Edits to an antibody Fv modelled against a Streptosporangiales SHSP domain-containing protein

The starting design is an antibody Fv that sits against several strands and the adjoining loops of its target, an SHSP domain-containing protein from Streptosporangiales.

Target: MNLVERSQGRFLFPELLELLESPVFGFRPFGQVIRVEDFVADGRYVLRAELPGIDPDKDLEVTVGHGVLHIRAEKAREVKDAKEPRRSEIAYGAFSRSVTLPPTAETEDVTAAYKDGVLEITVGLKEEHAAEGRRVLVRH

Starting design: VH: QVQLVQSGAEVKKPGASVKVSCKASGYTFTDYSLHWVRQAPGQGLEWMGRIDPEDGDTKYAPRLQDRVTMTRDTSTSTVYMELSSLRSEDTAVYYCARFDNQGLDYWGQGTTVTVSS VL: DVVMTQSPLSLPVTLGQPASISCKSSQSYGPDEVLIELNWFQQRPGQSPRRLIYWASKRASGVPDRFSGSGSGTDFTLKISRVEAEDVGVYYCMQIRKGLMTFGQGTRLEIK

Co-folded model of the target and the binder:
Amino acid sequence: MNLVERSQGRFLFPELLELLESPVFGFRPFGQVIRVEDFVADGRYVLRAELPGIDPDKDLEVTVGHGVLHIRAEKAREVKDAKEPRRSEIAYGAFSRSVTLPPTAETEDVTAAYKDGVLEITVGLKEEHAAEGRRVLVRH
Amino acid sequence: QVQLVQSGAEVKKPGASVKVSCKASGYTFTDYSLHWVRQAPGQGLEWMGRIDPEDGDTKYAPRLQDRVTMTRDTSTSTVYMELSSLRSEDTAVYYCARFDNQGLDYWGQGTTVTVSS
Amino acid sequence: DVVMTQSPLSLPVTLGQPASISCKSSQSYGPDEVLIELNWFQQRPGQSPRRLIYWASKRASGVPDRFSGSGSGTDFTLKISRVEAEDVGVYYCMQIRKGLMTFGQGTRLEIK
Repeated sequence: MNLVERSQGRFLFPELLELLESPVFGFRPFGQVIRVEDFVADGRYVLRAELPGIDPDKDLEVTVGHGVLHIRAEKAREVKDAKEPRRSEIAYGAFSRSVTLPPTAETEDVTAAYKDGVLEITVGLKEEHAAEGRRVLVRH
Repeated sequence: QVQLVQSGAEVKKPGASVKVSCKASGYTFTDYSLHWVRQAPGQGLEWMGRIDPEDGDTKYAPRLQDRVTMTRDTSTSTVYMELSSLRSEDTAVYYCARFDNQGLDYWGQGTTVTVSS
Repeated sequence: DVVMTQSPLSLPVTLGQPASISCKSSQSYGPDEVLIELNWFQQRPGQSPRRLIYWASKRASGVPDRFSGSGSGTDFTLKISRVEAEDVGVYYCMQIRKGLMTFGQGTRLEIK
């Protein structure tokens, strides 16, 4: 029995996002998906992404739009010592991940840090959902 | 192709209000927030706030929060900035600028607002 | 409250010579921070501002490669490797933190 995880977002092109992350038949091109974890702490949404061996100044792009966080990274093989490997399990090339943010995310309040192969992104949350100490979001 | 075209110059007396418009074209209006930045004569740039045209959400500079209001009309692709209780130090050129998630990439031509007694 | 301090405020330069403008923020970026929302703008006489640099060091589209940005922590620099006549104007740094934008006071670049 295959369980399908859905990444739902306010992305302008949800069909493209769905195509990129669809686990049809349990097969995915290996080595091109960024592993992530997320949580809410201290009124901020936190996403941690596993991205070892990149240069964040050159090989990393993080964008936020329409309630969706996009991570793109490039992992290039070292040109200086481009020898033929006998064995390689290192995934090179383009990597990406899209994540739906909480609806209360303040998308112009973003921080990002990269350490020990982990990208940590925080996004501020609007105070309106916490204003009454128990403000309830109205669902339509 | 992206353009931000602002309304014309205004002359106001202290205590009045002014409403400046910024009409966007050449891109999907609701995809980018619009920011307002002003520049007093001979002075630097001061950020006033922004509006997200998709849902009308706003954030204002704390110093101006009590006097500034930003609105939008999606049917005309236009944002508005209204500044109330005008003072002589509000004399400035007022710019709208588009935020592309990297910075302010396109700027309007500016609107001169003169507040004099 | 973030304060952005530029120096010098007035910068006369000989054509063809380099120019360097400093911007200091009252709030430091941490050593591991990679999203450094520090922008540089050029305002030519009588014109609206124009974006030159975003993310401290990335050149905006259409900006000549003689412009470069660098810096970390609290200290940021805009460099022009070889000043041309069209570079006359006022240069501003701007920081984005917590969804708030703060500009430096500006540096007026003039040709001697």

Antibody residues are marked HC (heavy chain) or LC (light chain) and numbered sequentially along each chain; unmarked residues are the target's. All structures, and all judgments of whether an edit helps, harms or preserves binding, come from computation rather than measurement.

HC Ser33, HC His35, HC Arg50 and HC Phe99 surround the target loop residue Glu108, while HC Asn101 hydrogen-bonds to the backbone of Val64. CDR-L1 runs along the strand from Val110 to Lys115, where LC Asp32 and LC Val34 form main-chain hydrogen bonds and LC Leu35 rests against Val110 and Ala112. Each trial modifies the incumbent, the best design so far, and is compared with it.

1. LC Lys98Asn, in CDR-L3, is predicted to weaken binding. The lysine only grazes Asp109, and the variant cannot be placed on the target with confidence. A positive charge may be useful near this acidic loop, although so marginal a contact explains little. The starting design remains the incumbent.

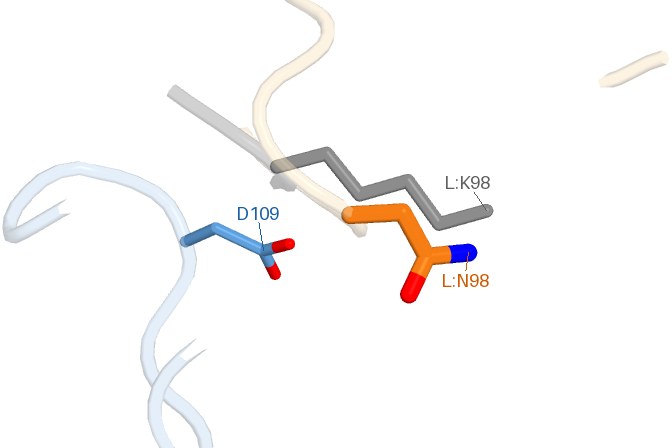
LC Lys98Asn beside target Asp109, with the old side chain in gray, the new one in orange and the target in blue. Each close-up shows one of several predicted models, with close polar atoms joined by dashes; the text counts only contacts that most of the models share.

2. With LC Asp32Pro and LC Glu33Ala, both in CDR-L1, the modelled interaction gets much weaker. In the incumbent, LC Asp32 pairs its backbone with Tyr114 and leans on Lys115, while LC Glu33 skims Thr111, Ala112 and Ala113. No reliable pose emerges for the variant. Proline lacks an amide hydrogen and restricts the backbone, so it may disrupt strand pairing, but its effect is not isolated. Both edits are dropped.

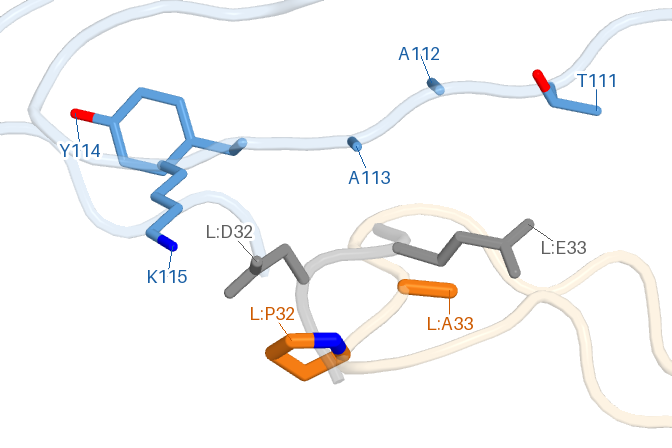
LC Asp32Pro and LC Glu33Ala laid onto the earlier design's pose, with target Thr111 through Lys115.

3. LC Glu37Pro in CDR-L1 and LC Ser57Arg in CDR-L2 are together predicted to boost binding. The glutamate scarcely reaches Val110, whereas the proline sits against Thr111; the serine has no stable partner, whereas the arginine forms a salt bridge with target Asp57. As the pose shifts, LC Leu35 moves from Val110 to Val62, LC Trp55 covers Val110, and HC Lys59 leaves Glu106. Removing an acid and adding a base plausibly suits this acidic surface. Both edits are carried forward.

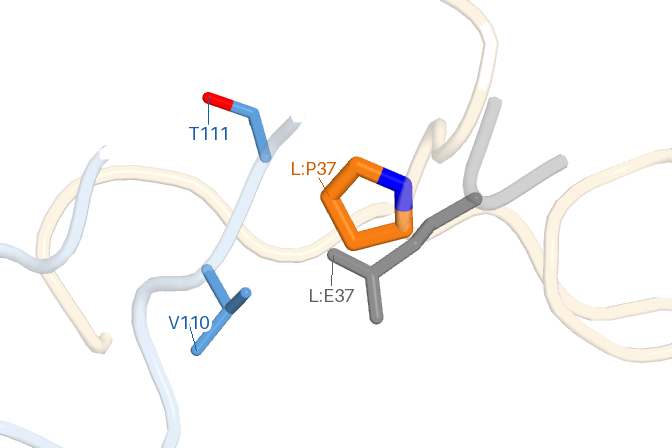
LC Glu37Pro with target Val110 and Thr111.

4. LC Gly99Ala, in CDR-L3, outperforms the incumbent in silico. Glycine merely brushes Glu106 and Asp109, while alanine nestles against Glu106 and Glu108. The added methyl group probably fills a small gap beside the loop, and a close approach between the positive charges of HC Arg50 and target Lys126 also disappears. The edit is kept.

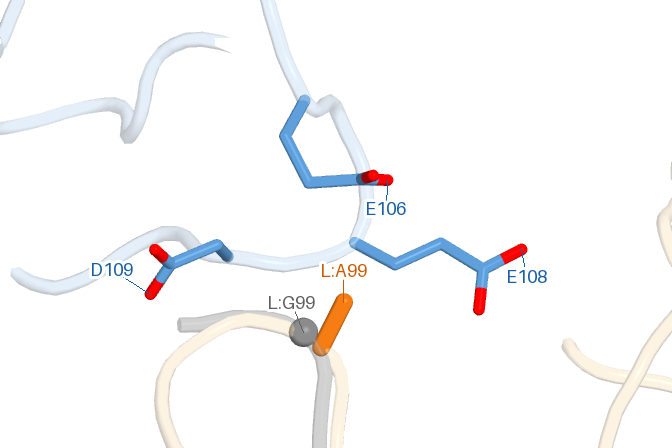
LC Gly99Ala with target Glu106, Glu108 and Asp109.

5. LC Asp32Leu, combined with the framework edit LC Tyr54Lys, is predicted to diminish binding. Leucine preserves the backbone bond to Tyr114 and the packing against Lys115, but loses the salt bridge that the aspartate now makes with Lys115. The new lysine, replacing a tyrosine with no lasting contact, only just reaches Glu61. The cost could lie in either edit, including an effect of removing a framework aromatic, and neither is retained.

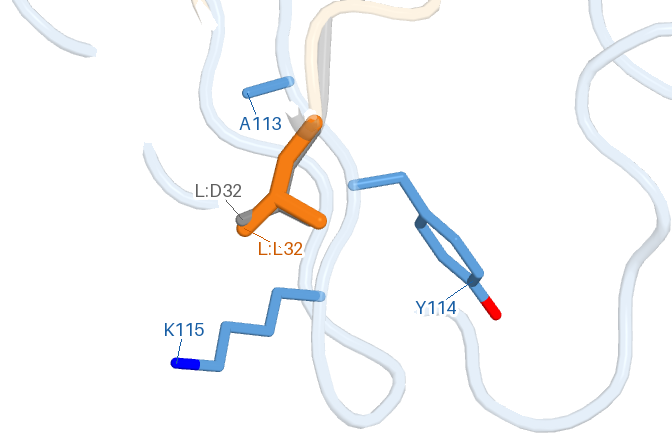
LC Asp32Leu with target Ala113, Tyr114 and Lys115.

6. HC Ser33His in CDR-H1 and LC Glu33Val in CDR-L1 are predicted to strengthen binding. Histidine keeps the serine's hydrogen bond to Glu108 and adds packing against it. Valine gives up the glutamate's hydrogen bond to the Ala112 backbone and touches the strand only lightly. In the shifted pose, HC His35 also presses on Glu108, while HC Arg50 loses its salt bridge there and nears Lys126. Closer enclosure of Glu108 may outweigh these losses, though the credit belongs to the pair. This variant becomes the incumbent.

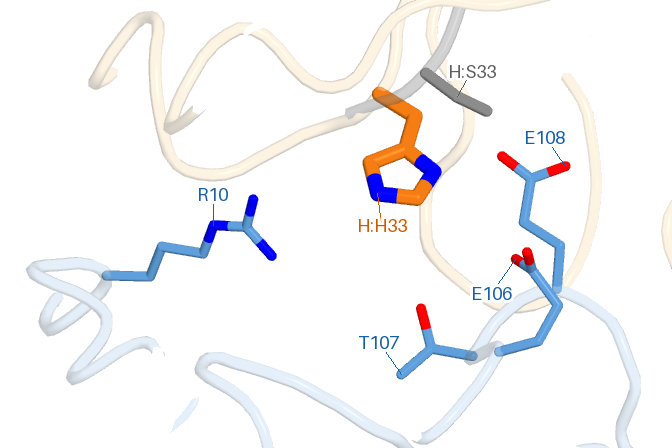
HC Ser33His with target Arg10, Glu106, Thr107 and Glu108.

7. A variant carrying LC Leu35Asn and LC Ala99Thr underperforms in silico. Leucine lies against Val62 and Ala112; asparagine leaves Val62, meets Thr111 and hydrogen-bonds to the backbone of Val110 and Ala112. Threonine keeps the alanine's partners. The pose shifts, separating LC Val34 from Ala113 and Tyr114 and breaking the salt bridge to Lys115. The new polar bonds may be a poor exchange for hydrophobic packing, but the threonine could also contribute. The incumbent stands.

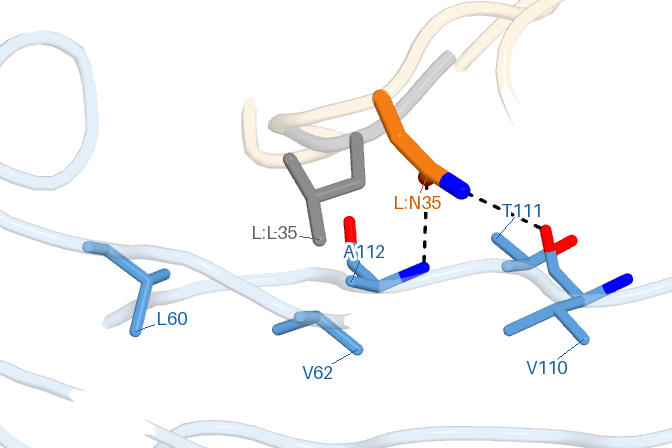
LC Leu35Asn with target Leu60, Val62 and Val110 through Ala112.

8. HC Asn101Gln in CDR-H3, together with LC Ala99Leu, is predicted to weaken binding greatly. The longer glutamine still touches Val64 but loses the asparagine's hydrogen bond to that backbone and its contact with Thr63. Leucine adds Asp109 to the alanine's partners, while HC His35 and HC Arg50 stop packing against Glu108, the arginine forming a salt bridge instead. Either larger side chain may overfill a closely fitted site. Both are discarded.

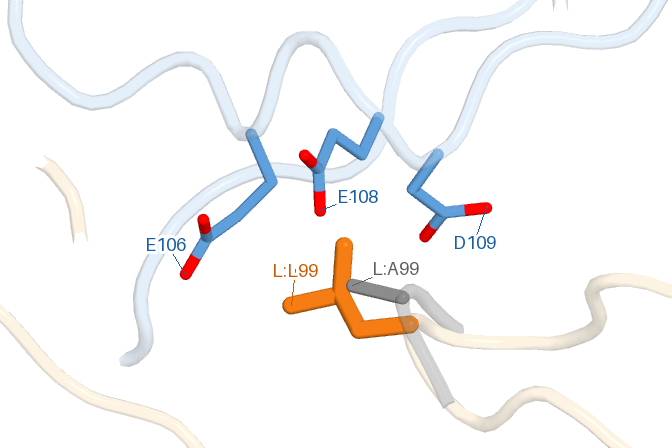
LC Ala99Leu with target Glu106, Glu108 and Asp109.

9. When HC His33Ser and LC Ala99Gly restore two starting residues, the modelled interaction gets weaker. Serine hydrogen-bonds to Glu108 without the histidine's packing, glycine hardly meets the loop that alanine rests on, and HC His35 also loses its packing. HC Arg50 regains its salt bridge to Glu108, which apparently cannot make up for the looser fit. Histidine and alanine stay.

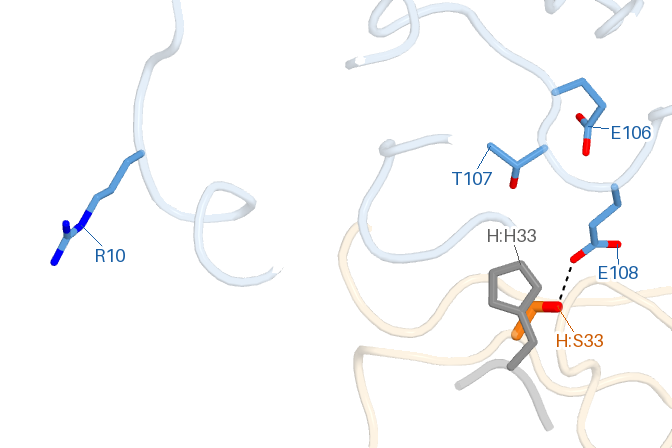
HC His33Ser with target Arg10, Glu106, Thr107 and Glu108.

10. HC Glu54Gln in CDR-H2 and LC Tyr29Leu in CDR-L1 are predicted to diminish binding. Neither residue at HC position 54 holds a steady contact, and leucine lies against Thr111 just as tyrosine does. The contacts do not account for the result, and the pair is set aside.

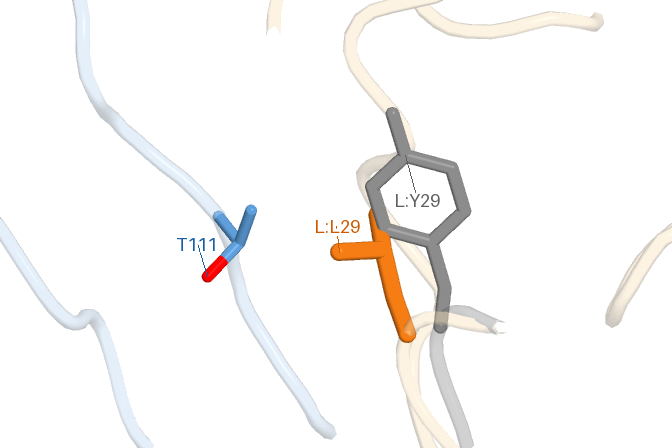
LC Tyr29Leu with target Thr111.

11. HC Thr30Tyr, in CDR-H1, leaves predicted binding essentially unchanged. Neither threonine nor tyrosine engages the target consistently, so the ring presumably has nothing to act on. The edit is not adopted.

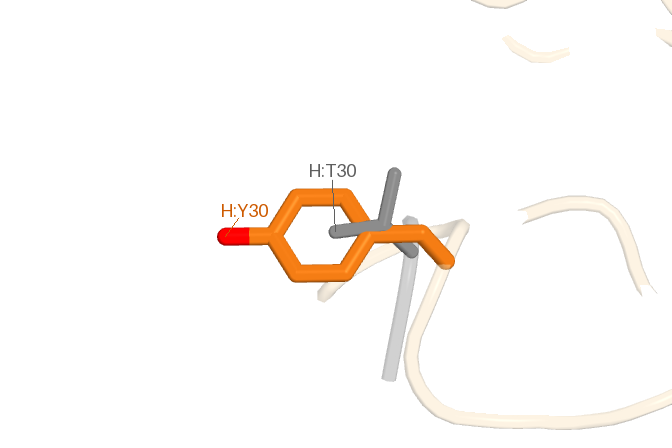
HC Thr30Tyr, with no target residue near enough to be drawn.

12. LC Leu35Glu is predicted to diminish binding sharply. Glutamate retains the main-chain bond and packing with Ala112 but loses the leucine's contact with Val62. Because this edit is made alone, it ties the loss to this side chain. The likely cause is a charge placed against a nonpolar patch, where it must shed water without gaining a partner. Leucine remains.

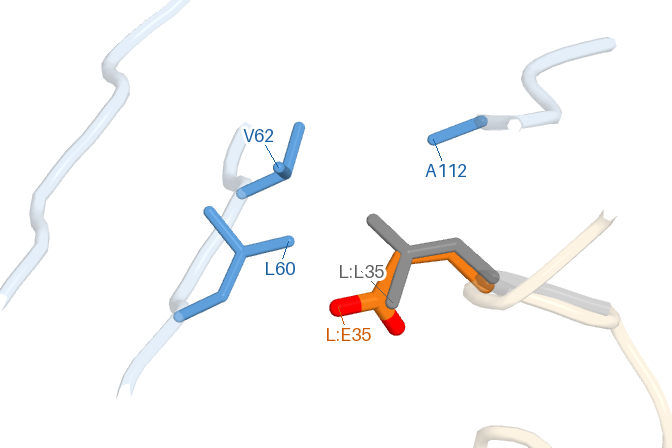
LC Leu35Glu with target Leu60, Val62 and Ala112.

13. With HC Asp55Ser, in CDR-H2, the modelled interaction stays about the same. Neither side chain makes a persistent target contact, which suggests that this charge matters little in the present pose. The incumbent is unchanged.

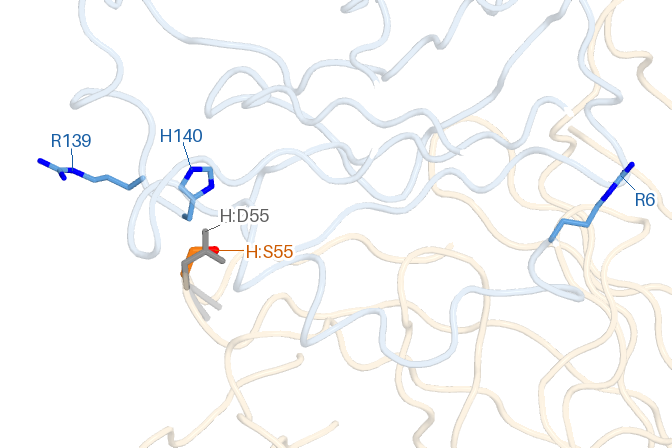
HC Asp55Ser with target Arg6, Arg139 and His140.

14. HC His33Ser paired with LC Leu35Asn underperforms in silico. Serine again keeps only the hydrogen bond to Glu108, and asparagine again trades Val62 for polar bonds to the strand backbone. The pose shifts: HC Arg50 recovers its Glu108 salt bridge, but HC His35 and HC Asn101 lose packing and LC Asp32 loses its salt bridge. Looser packing at both sites is a plausible cause, with neither edit isolated. Neither is kept.

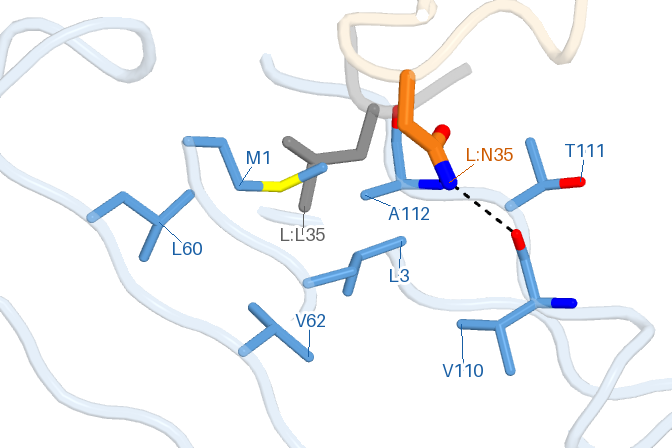
LC Leu35Asn with target residues including Leu60, Val62 and Val110 through Ala112.

15. LC Leu35Tyr and LC Arg57Tyr are jointly predicted to weaken binding. LC Tyr35 keeps the leucine's contacts, extends to Leu60 and Glu61, and hydrogen-bonds to the backbone of Leu60 and Val62. LC Tyr57 only skims Pro56 and target Asp57, forfeiting the arginine's salt bridge. In the shifted pose, HC Asp52 and HC Asp55 pair with Lys126, but LC Val34 leaves Ala113 and LC Ala99 leaves Glu108. The lost bridge or displacement by the bulkier ring may outweigh the added contacts. The incumbent holds.

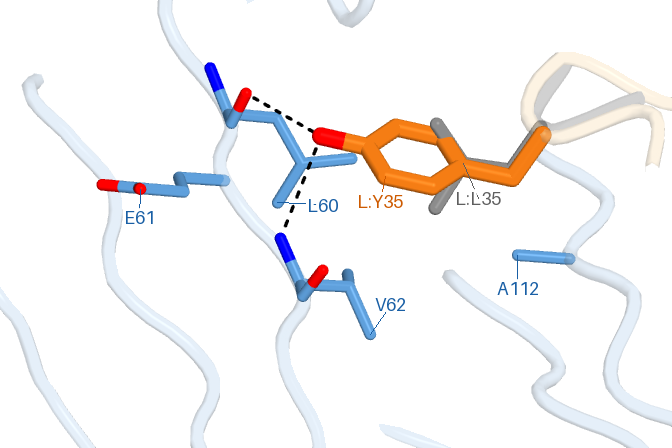
LC Leu35Tyr with target Leu60, Glu61, Val62 and Ala112.

16. LC Asp32Trp performs about as well as the incumbent in silico. Tryptophan maintains the backbone bond to Tyr114 and the packing against Lys115, without the salt bridge. That bridge thus seems dispensable, or replaceable by a broad ring, and its loss need not explain trial 5. Aspartate is retained.

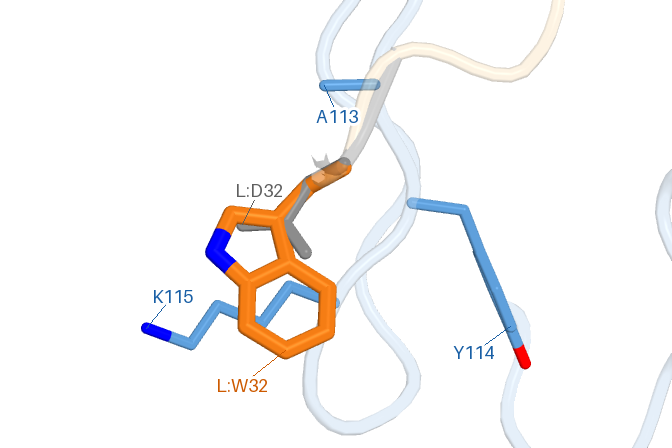
LC Asp32Trp with target Ala113, Tyr114 and Lys115.

17. LC Pro37Leu is predicted to have little effect on binding. Proline contacts Thr111, whereas leucine reaches Glu108. Salt bridges appear from HC Arg50 to Glu108 and from HC Asp52 to Lys126, and HC Phe99 meets Thr107. Why these additions bring no net gain is not evident from the contacts. Proline stays.

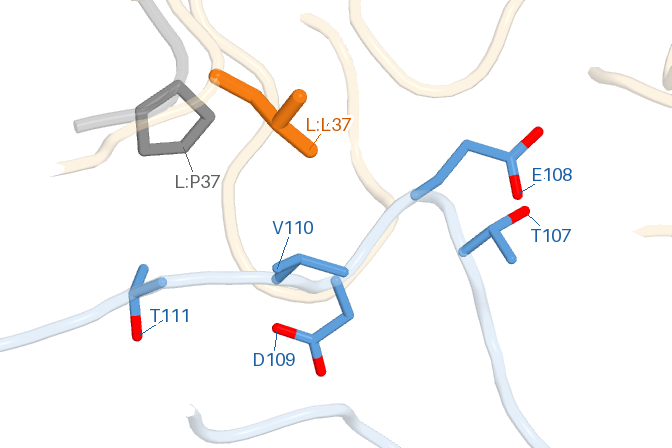
LC Pro37Leu with target Thr107 through Thr111.

The best design overall is the one from trial 6, carrying HC Ser33His, LC Glu33Val, LC Glu37Pro, LC Ser57Arg and LC Gly99Ala. It far outperforms the starting design in silico, and its interface is modelled with confidence.

Final design: VH: QVQLVQSGAEVKKPGASVKVSCKASGYTFTDYHLHWVRQAPGQGLEWMGRIDPEDGDTKYAPRLQDRVTMTRDTSTSTVYMELSSLRSEDTAVYYCARFDNQGLDYWGQGTTVTVSS VL: DVVMTQSPLSLPVTLGQPASISCKSSQSYGPDVVLIPLNWFQQRPGQSPRRLIYWARKRASGVPDRFSGSGSGTDFTLKISRVEAEDVGVYYCMQIRKALMTFGQGTRLEIK

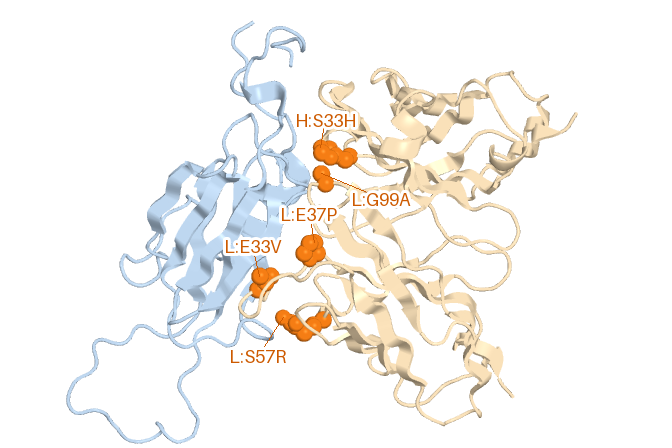
The whole final complex, with the target in pale blue, the antibody in pale orange and the side chains that differ from the start as orange spheres.

At the target's acidic loop, the predictions favor a snug enclosure of Glu108: histidines at HC positions 33 and 35 that both hydrogen-bond and pack, the ring of HC Phe99, and a small side chain at LC position 99, where alanine improves on glycine. A salt bridge to Glu108 appears unnecessary. Along the strands, they favor main-chain pairing of CDR-L1 with Ala112 and Tyr114, a medium-sized hydrophobic residue such as LC Leu35 against Val62, and the short amide of HC Asn101 at the Val64 backbone. A positive LC Arg57 facing target Asp57 is also favored, although support for it, for HC His33 and for HC Asn101 comes from paired edits.

The predictions argue against a negative charge at LC position 35 and against replacing LC Lys98 with asparagine. Less directly, they disfavor proline at LC position 32, asparagine at LC position 35 and residues larger than alanine at LC position 99. Tryptophan at LC position 32, leucine at LC position 37 and the edits tried at HC positions 30 and 55 are tolerated without benefit. Additional contacts do not by themselves improve modelled binding, which appears to depend more on preserving the close fit at Glu108 and Val62.